# Designing a minibinder for a Histoplasma GST C-terminal domain-containing protein

The target is a GST C-terminal domain-containing protein from Histoplasma.

Target sequence: MAKLKFWFMPGSCSLAPHILLRELGLDVETIHVTDLSPSGLGAINPKRRVPVLSIDGEIITEVPAILTAFAQLGSPDQRLHAIGDSFTVVDLYLLVFYRWGIAIELEIEKDFPKYTTLIANLVKRDAVVETLEEVKLPPLFAPKV

Starting binder: MSEFERLRREFRERLEEFFEAHLRLRDGEITLEEAERVAERLQHGESEDEISLDEYFFDLARR

All structures and outcomes here are computed predictions about the interface, and none has been tested by experiment.

## The edges of the interface and its aromatic center

The first variant applies E16L+E36Q+A39V+F58L to the starting binder, which is the parent until a variant improves on it. Binder E16 touches target F112, E36 touches target V89, A39 meets target Y93 and F97, and F58 lies against target M9, L36, R49 and V50. The calculation disfavors the variant. The smaller L58 no longer reaches target V50, and binder E40 loses its hydrogen bond to target Y93, but neither loss is clearly the cause.

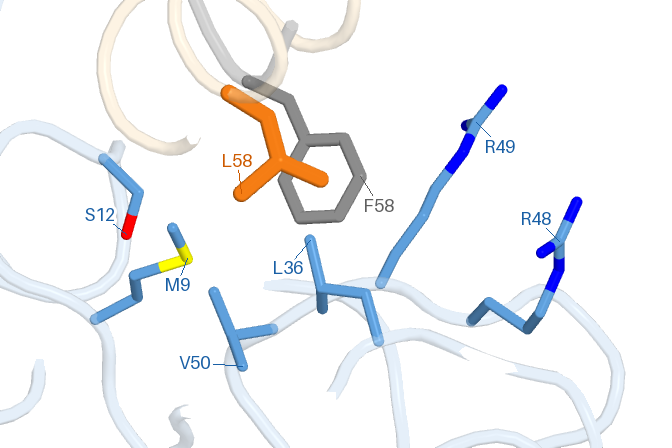
F58L is shown with the old side chain in gray, the new one in orange, and target residues including M9, L36, R49 and V50 in blue. Dashes in these pictures mark polar contacts in a single prediction; some don't hold up in repeat predictions, and the text doesn't count them.

In R8S+E16Y+F18W, all the mutations fall on helix 1. Binder R8 hydrogen-bonds to the backbone of target I104 and E105, E16 meets target F112, and F18 sits among target V90, Y93, L94 and F97. By the model, this variant is far less likely to bind. Both new rings keep their predecessors' partners, whereas serine gives up the backbone bonds, a plausible source of the damage.

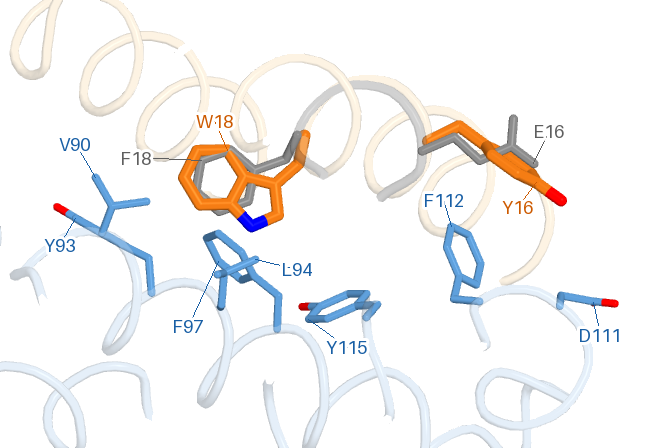
F18W and E16Y are shown with target V90, Y93, L94, F97 and F112.

R26A+A39M+E40R replaces an arginine with no lasting target contact, the alanine facing target Y93 and F97, and the glutamate that touches target P64 and bonds to Y93. The calculation rates it about level with the parent, which is retained. M39 keeps the alanine's partners and R40 finds none, suggesting that the E40 hydrogen bond is dispensable.

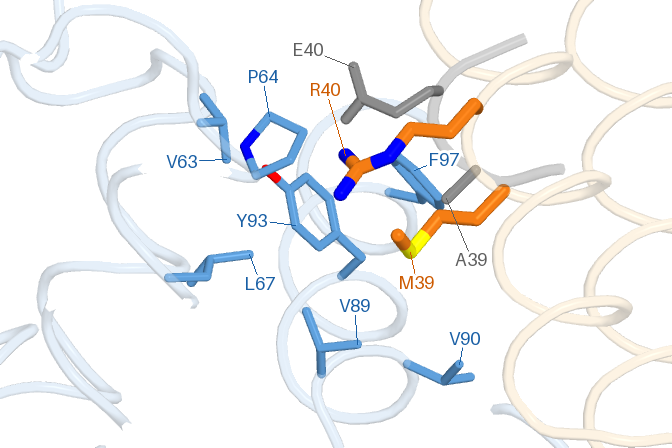
A39M and E40R are shown near target P64, Y93 and F97.

The next variant is F4H+E40A+E55L+F57Q. Binder F4 touches target I104, and E40 meets target P64 and Y93. On helix 3, E55 forms a salt bridge with target R49, and F57 covers target W100 and I104. The variant is strongly disfavored. L55 shifts to target W100, but Q57 makes no stable contact, and binder H4 and L7 draw away from I104. Uncovering this hydrophobic patch and breaking the salt bridge probably both contribute.

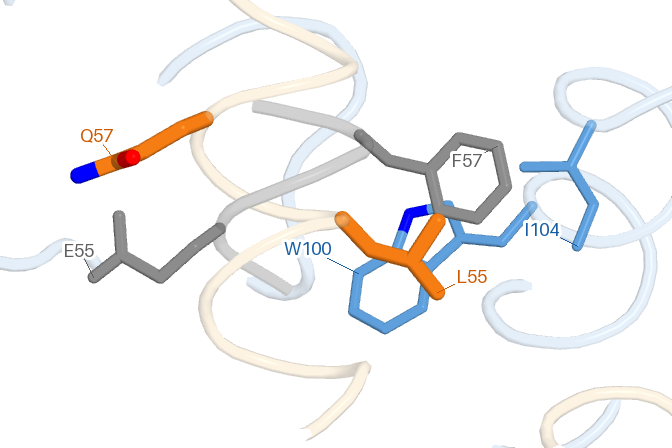
F57Q and E55L are shown with target W100 and I104, the parent being superimposed on the variant's pose.

E16W+H22I+E55Q+R62I alters the binder's contact with target F112, the histidine against target L94 and L118, the salt bridge to target R49, and the arginine beside target M9 and L36. The model finds binding less likely. I22 trades target L118 for V90, I62 keeps only target L36, and neutral Q55 merely grazes R49. The missing charge pair is one possible reason.

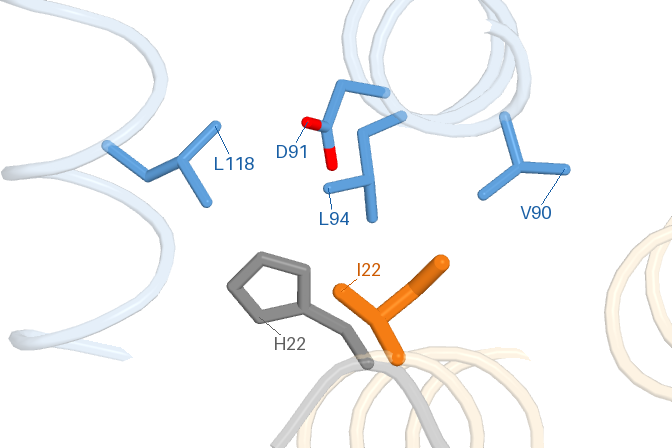
H22I is shown among target V90, D91, L94 and L118.

With R12I+E40Y+L42Y, the residues replaced are R12, which pairs with target D111 and touches F112; E40, beside target P64 and Y93; and L42, against target F97. The calculation heavily disfavors the combination. I12 contacts target L106 instead, while Y40 and Y42 retain P64 and F97 respectively. The cost may come from the lost salt bridge, or from placing a hydroxyl at the hydrophobic position 42.

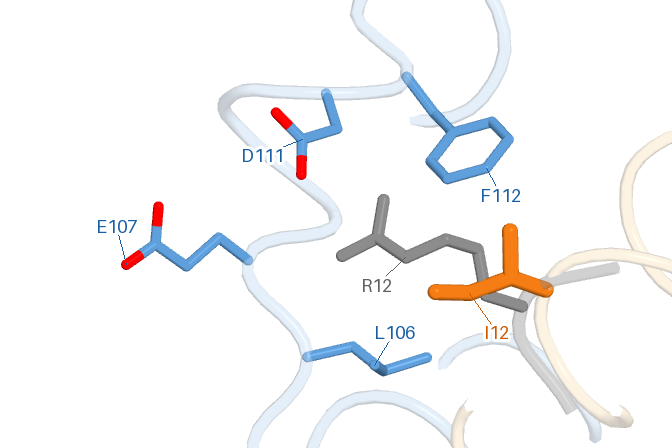
R12I is shown with target L106, E107, D111 and F112.

L32A+A39M+L42V+E55F mainly concerns helix 2, where L32 touches target V89 and V90, and A39 and L42 share target F97. It also replaces the partner of target R49. This variant is less likely to bind, by the model. A32 contacts target I83 instead of the valines, M39 and V42 keep their partners, and F55 rests on R49 without pairing its charge. A39M is tolerated in an earlier combination, so suspicion falls on the shortened leucines and the missing acid.

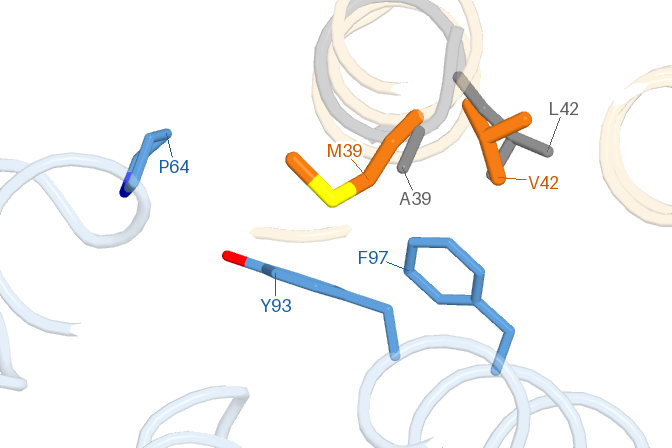
A39M and L42V are shown near target P64, Y93 and F97.

## The target backbone at I104 and E105, and the surrounding surfaces

R8V+L25M+R26F+L42Q changes the arginine bonded to the target backbone, the leucines on target V90 and F97, and the unengaged binder R26. Binding becomes far less likely in the model, which cannot place the binder reliably. There are thus no new contacts to interpret, although a valine side chain cannot donate arginine's hydrogen bonds.

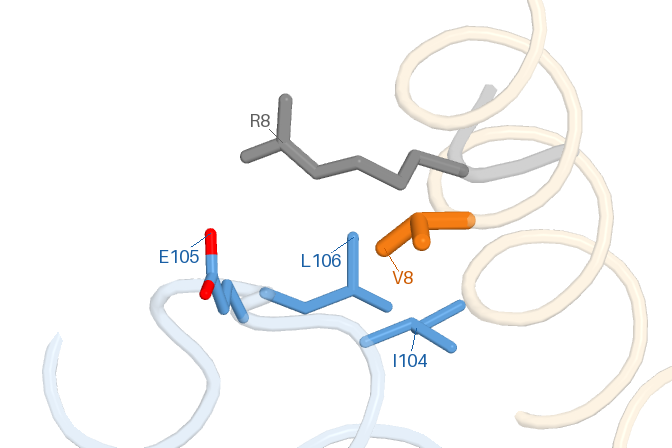
R8V is shown beside target I104, E105 and L106, with the variant superimposed on the parent's pose.

In R8I+D54W+F57N, the same arginine changes along with D54, which skims target C13 and W100, and F57, which covers target W100 and I104. The calculation strongly disfavors the result. W54 gains packing against target R49 and W100, and I8 touches target I104 without bonding to it, but binder F4, L7 and N57 all lose I104. The added tryptophan apparently cannot offset these losses.

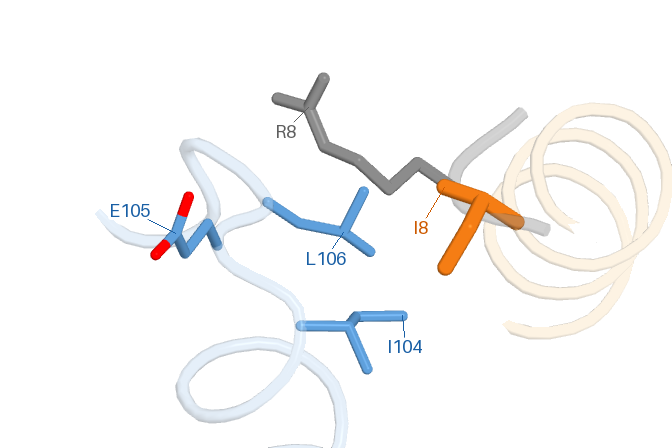
R8I is shown beside target I104, E105 and L106.

F4R+E36Y+F58N mutates a residue in each helix: F4 on target I104, E36 on target V89, and F58 on the patch around target M9 and V50. The predicted likelihood of binding hardly changes, and the parent stays. R4 forms a salt bridge with target E105, and Y36 spreads over target P64, L67 and V89, while N58 makes only glancing contact. Gains and losses may be cancelling.

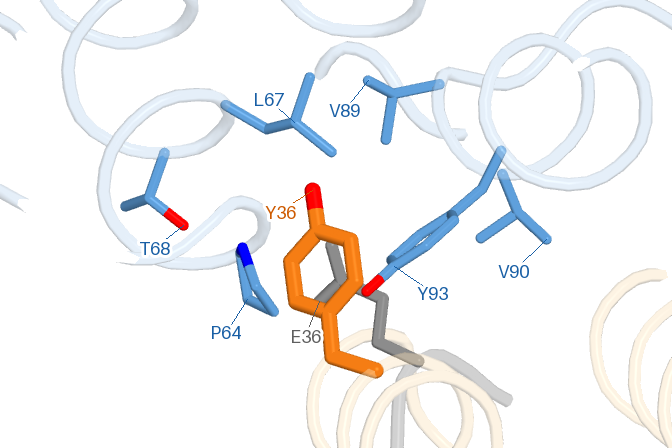
E36Y is shown with target P64, L67, V89 and Y93.

R8L+E16N+A35F+E40G replaces the backbone-bonding arginine, the glutamate on target F112, an alanine just brushing target V90, and the glutamate by target P64 and Y93. It is much less likely to bind, by the model, and no dependable complex emerges. Losing R8 is a reasonable suspect, though glycine may also destabilize helix 2.

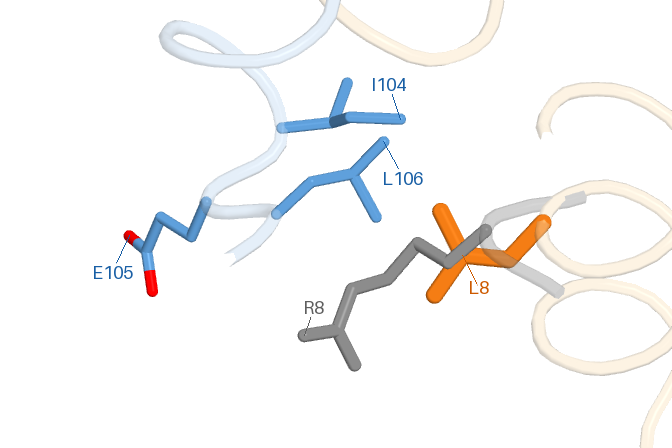
R8L is shown with target I104, E105 and L106.

In L7I+L32F+A61W, the original leucines touch target I104 and target V89 and V90, respectively, while A61 lies at the fringe of target M9 and P10. The calculation has no real preference, so these mutations are not kept. I7 loosens from I104, F32 adds target H81, and W61 bonds to the backbone of target G11 while touching S12, W100 and A103. The contacts do not explain why this extra packing brings no gain.

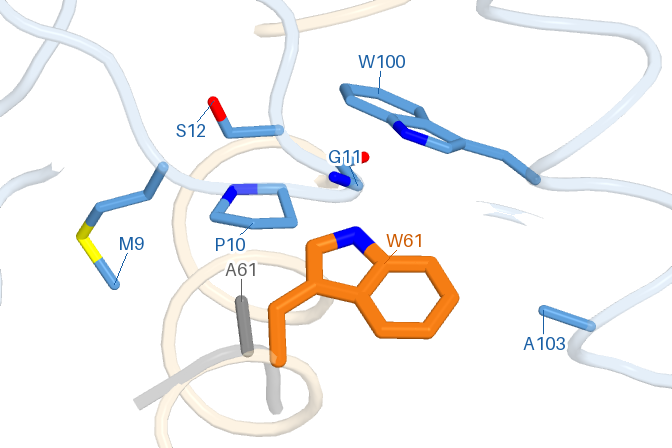
A61W is shown among target G11, S12, W100 and A103.

## The hydrophobic face around target F97 and Y115

R8A+L15F+L25E+R62A includes binder L15, which nestles among target F97, I108, F112 and Y115. Of the others, R8 bonds to the target backbone, L25 touches target V90, and R62 meets target M9 and L36. The variant is disfavored. F15 adds target Y98 and E25 pairs with target R79, but A8 makes no backbone bonds, and binder A39 and L42 lose F97. The new contacts may partly cushion the loss of R8.

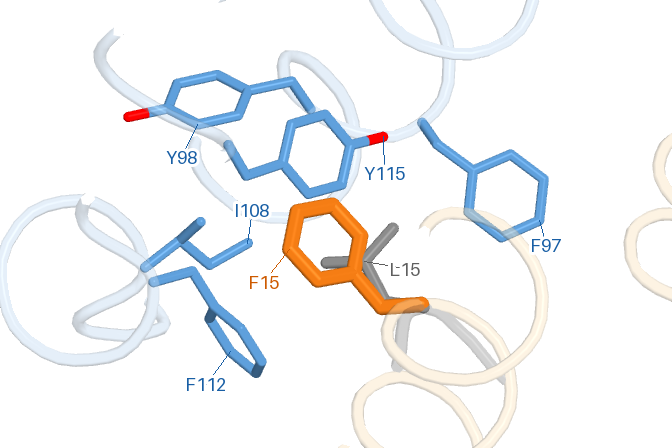
L15F is shown among target F97, Y98, I108, F112 and Y115.

L15Q+L53M+E55L changes that same L15, the leucine on target W100, and the glutamate paired with target R49. By the model, the chance of binding falls sharply. Q15 hydrogen-bonds to target Y115 and the F97 backbone, M53 stays on W100, and L55 simply leans on R49. Polar bonds probably repay little of the hydrophobic packing lost at position 15, and the salt bridge is gone too.

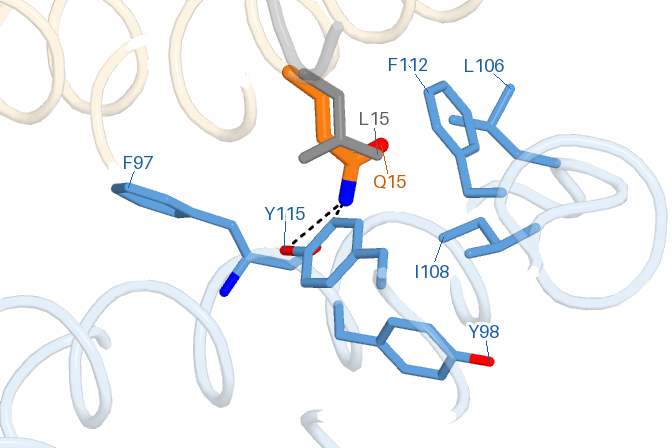
L15Q is shown among target F97, I108, F112 and Y115.

## The target helix around D91 and Y93

In H22Y+D54A+E55D, binder H22 starts against target L94 and L118, D54 lightly touches target C13 and W100, and E55 pairs with target R49. The calculation favors this variant, and it becomes the parent. Y22 keeps both leucine contacts and hydrogen-bonds to target D91, while binder F19 also gains those leucines. D55 preserves the salt bridge, and A54 remains marginal. Tyrosine seems suited to a site with an acid beside a hydrophobic surface, though its effect cannot be separated from those of the other mutations.

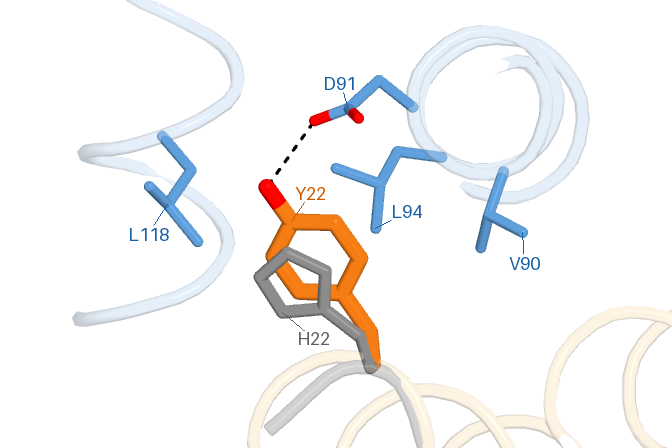
H22Y is shown among target V90, D91, L94 and L118.

Y22F+L32Y+E40P is made on this new parent, in which Y22 bonds to target D91, L32 touches target H81, T88 and V90, and E40 touches target P64. The model finds it far less likely to bind. F22 keeps the ring packing without the hydrogen bond, Y32 contacts target P64 and V90, and P40 has no lasting partner. The missing hydroxyl may matter, but a proline distorting helix 2 is equally plausible.

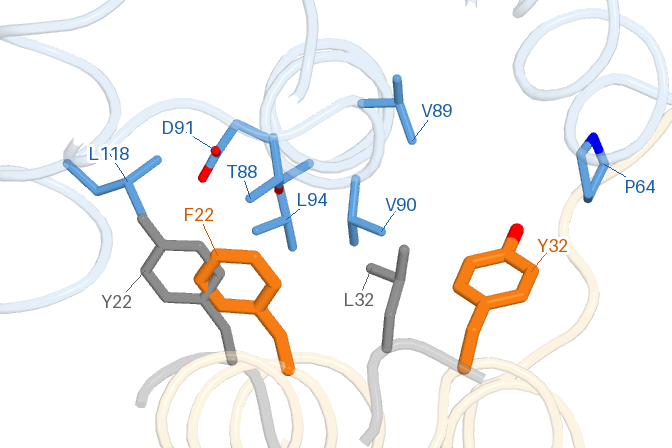
Y22F and L32Y are shown with target P64, V90, D91, L94 and L118.

R8W+Y22I+E36N+A39F replaces the residues bonded to the target backbone and to target D91, along with E36 on target V89 and A39 on target Y93 and F97. It is strongly disfavored, and its position on the target is too uncertain to assign contacts. Removing hydrogen bonds from both ends of helix 1 is a likely contributor.

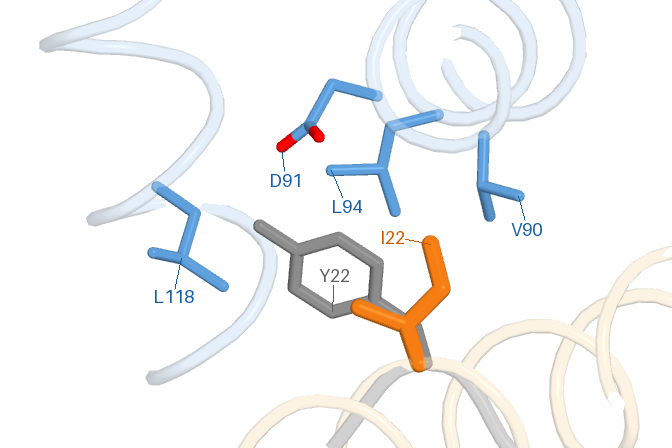
Y22I is shown with target V90, D91, L94 and L118, the variant being overlaid on the parent's pose.

L25Y+E36F+L42F+Q43M acts on L25 at target V90, E36 at target V89, L42 at target F97, and Q43 at target Y93, F97 and W100. This variant is more likely to bind, by the model, and takes over as parent. Each new side chain keeps the old partners and reaches further: Y25 to target T88, F36 to target P64, L67 and Y93, F42 to target W100, and M43 to target C13. Fuller coverage of a largely nonpolar surface probably explains their joint benefit.

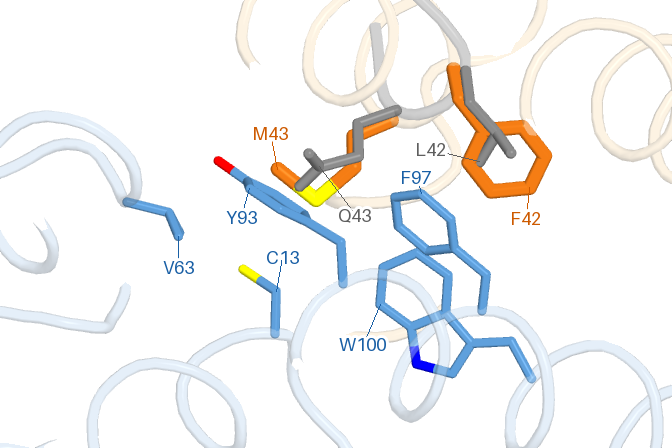
Q43M and L42F are shown with target C13, Y93, F97 and W100.

In E16Y+F19D+L32F+L53V, binder F19 starts among target L94, K114, Y115 and L118. E16 touches target F112, L53 touches target W100, and L32 only skims target H81, V89 and V90. The calculation disfavors the variant by a wide margin. Y16 and V53 keep their partners and F32 packs more fully, but D19 touches only target F112 and Y115, and binder R26 loses a salt bridge to target D91. An acid in place of a ring beside the target's leucines is the likeliest cause.

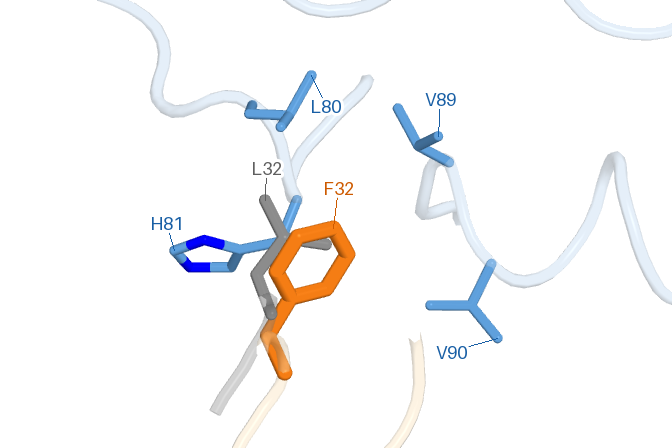
L32F is shown with target L80, H81, V89 and V90.

## The interface as a whole

The best design carries H22Y+D54A+E55D and L25Y+E36F+L42F+Q43M. By the model, it is far more likely to bind than the starting binder, and its interface is predicted with confidence.

Final binder: MSEFERLRREFRERLEEFFEAYLRYRDGEITLEEAFRVAERFMHGESEDEISLADYFFDLARR

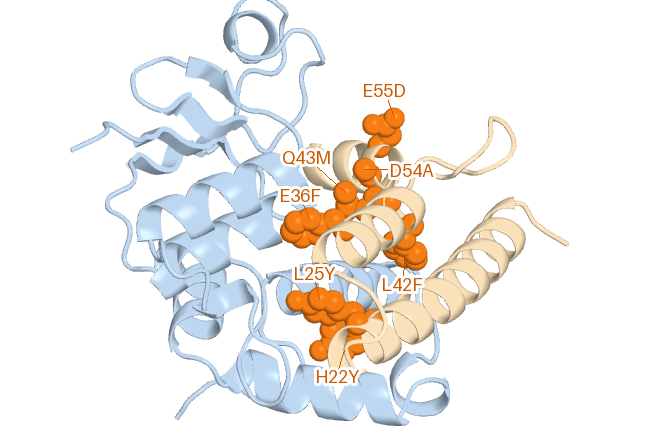
The final complex is shown with the target in pale blue, the binder in pale orange, and side chains that differ from the start as orange spheres.

The predictions favor a broad hydrophobic face bordered by specific polar contacts, although every variant combines mutations, so individual roles are inferred. On helix 1, binder F11, L15, F18 and F19 cover the target surface from I104 across F97 to L118. On helix 2, the calculation favors phenylalanines at 36 and 42 and methionine at 43, facing target Y93, F97 and W100, in combination with tyrosine at 25 on helix 1. On helix 3, it favors keeping F57 over target W100 and I104.

Among the polar positions, binder R8 has the most support: it bonds to the backbone of target I104 and E105, and every variant lacking it is disfavored. The predictions also favor tyrosine at 22 for target D91, arginine at 12 for target D111, and an acid at 55 for target R49. They argue against polar replacements at binder positions 15, 19 and 57, and possibly against proline or glycine within helix 2. Extra bulk at binder positions 32 and 61 adds contacts without a predicted benefit.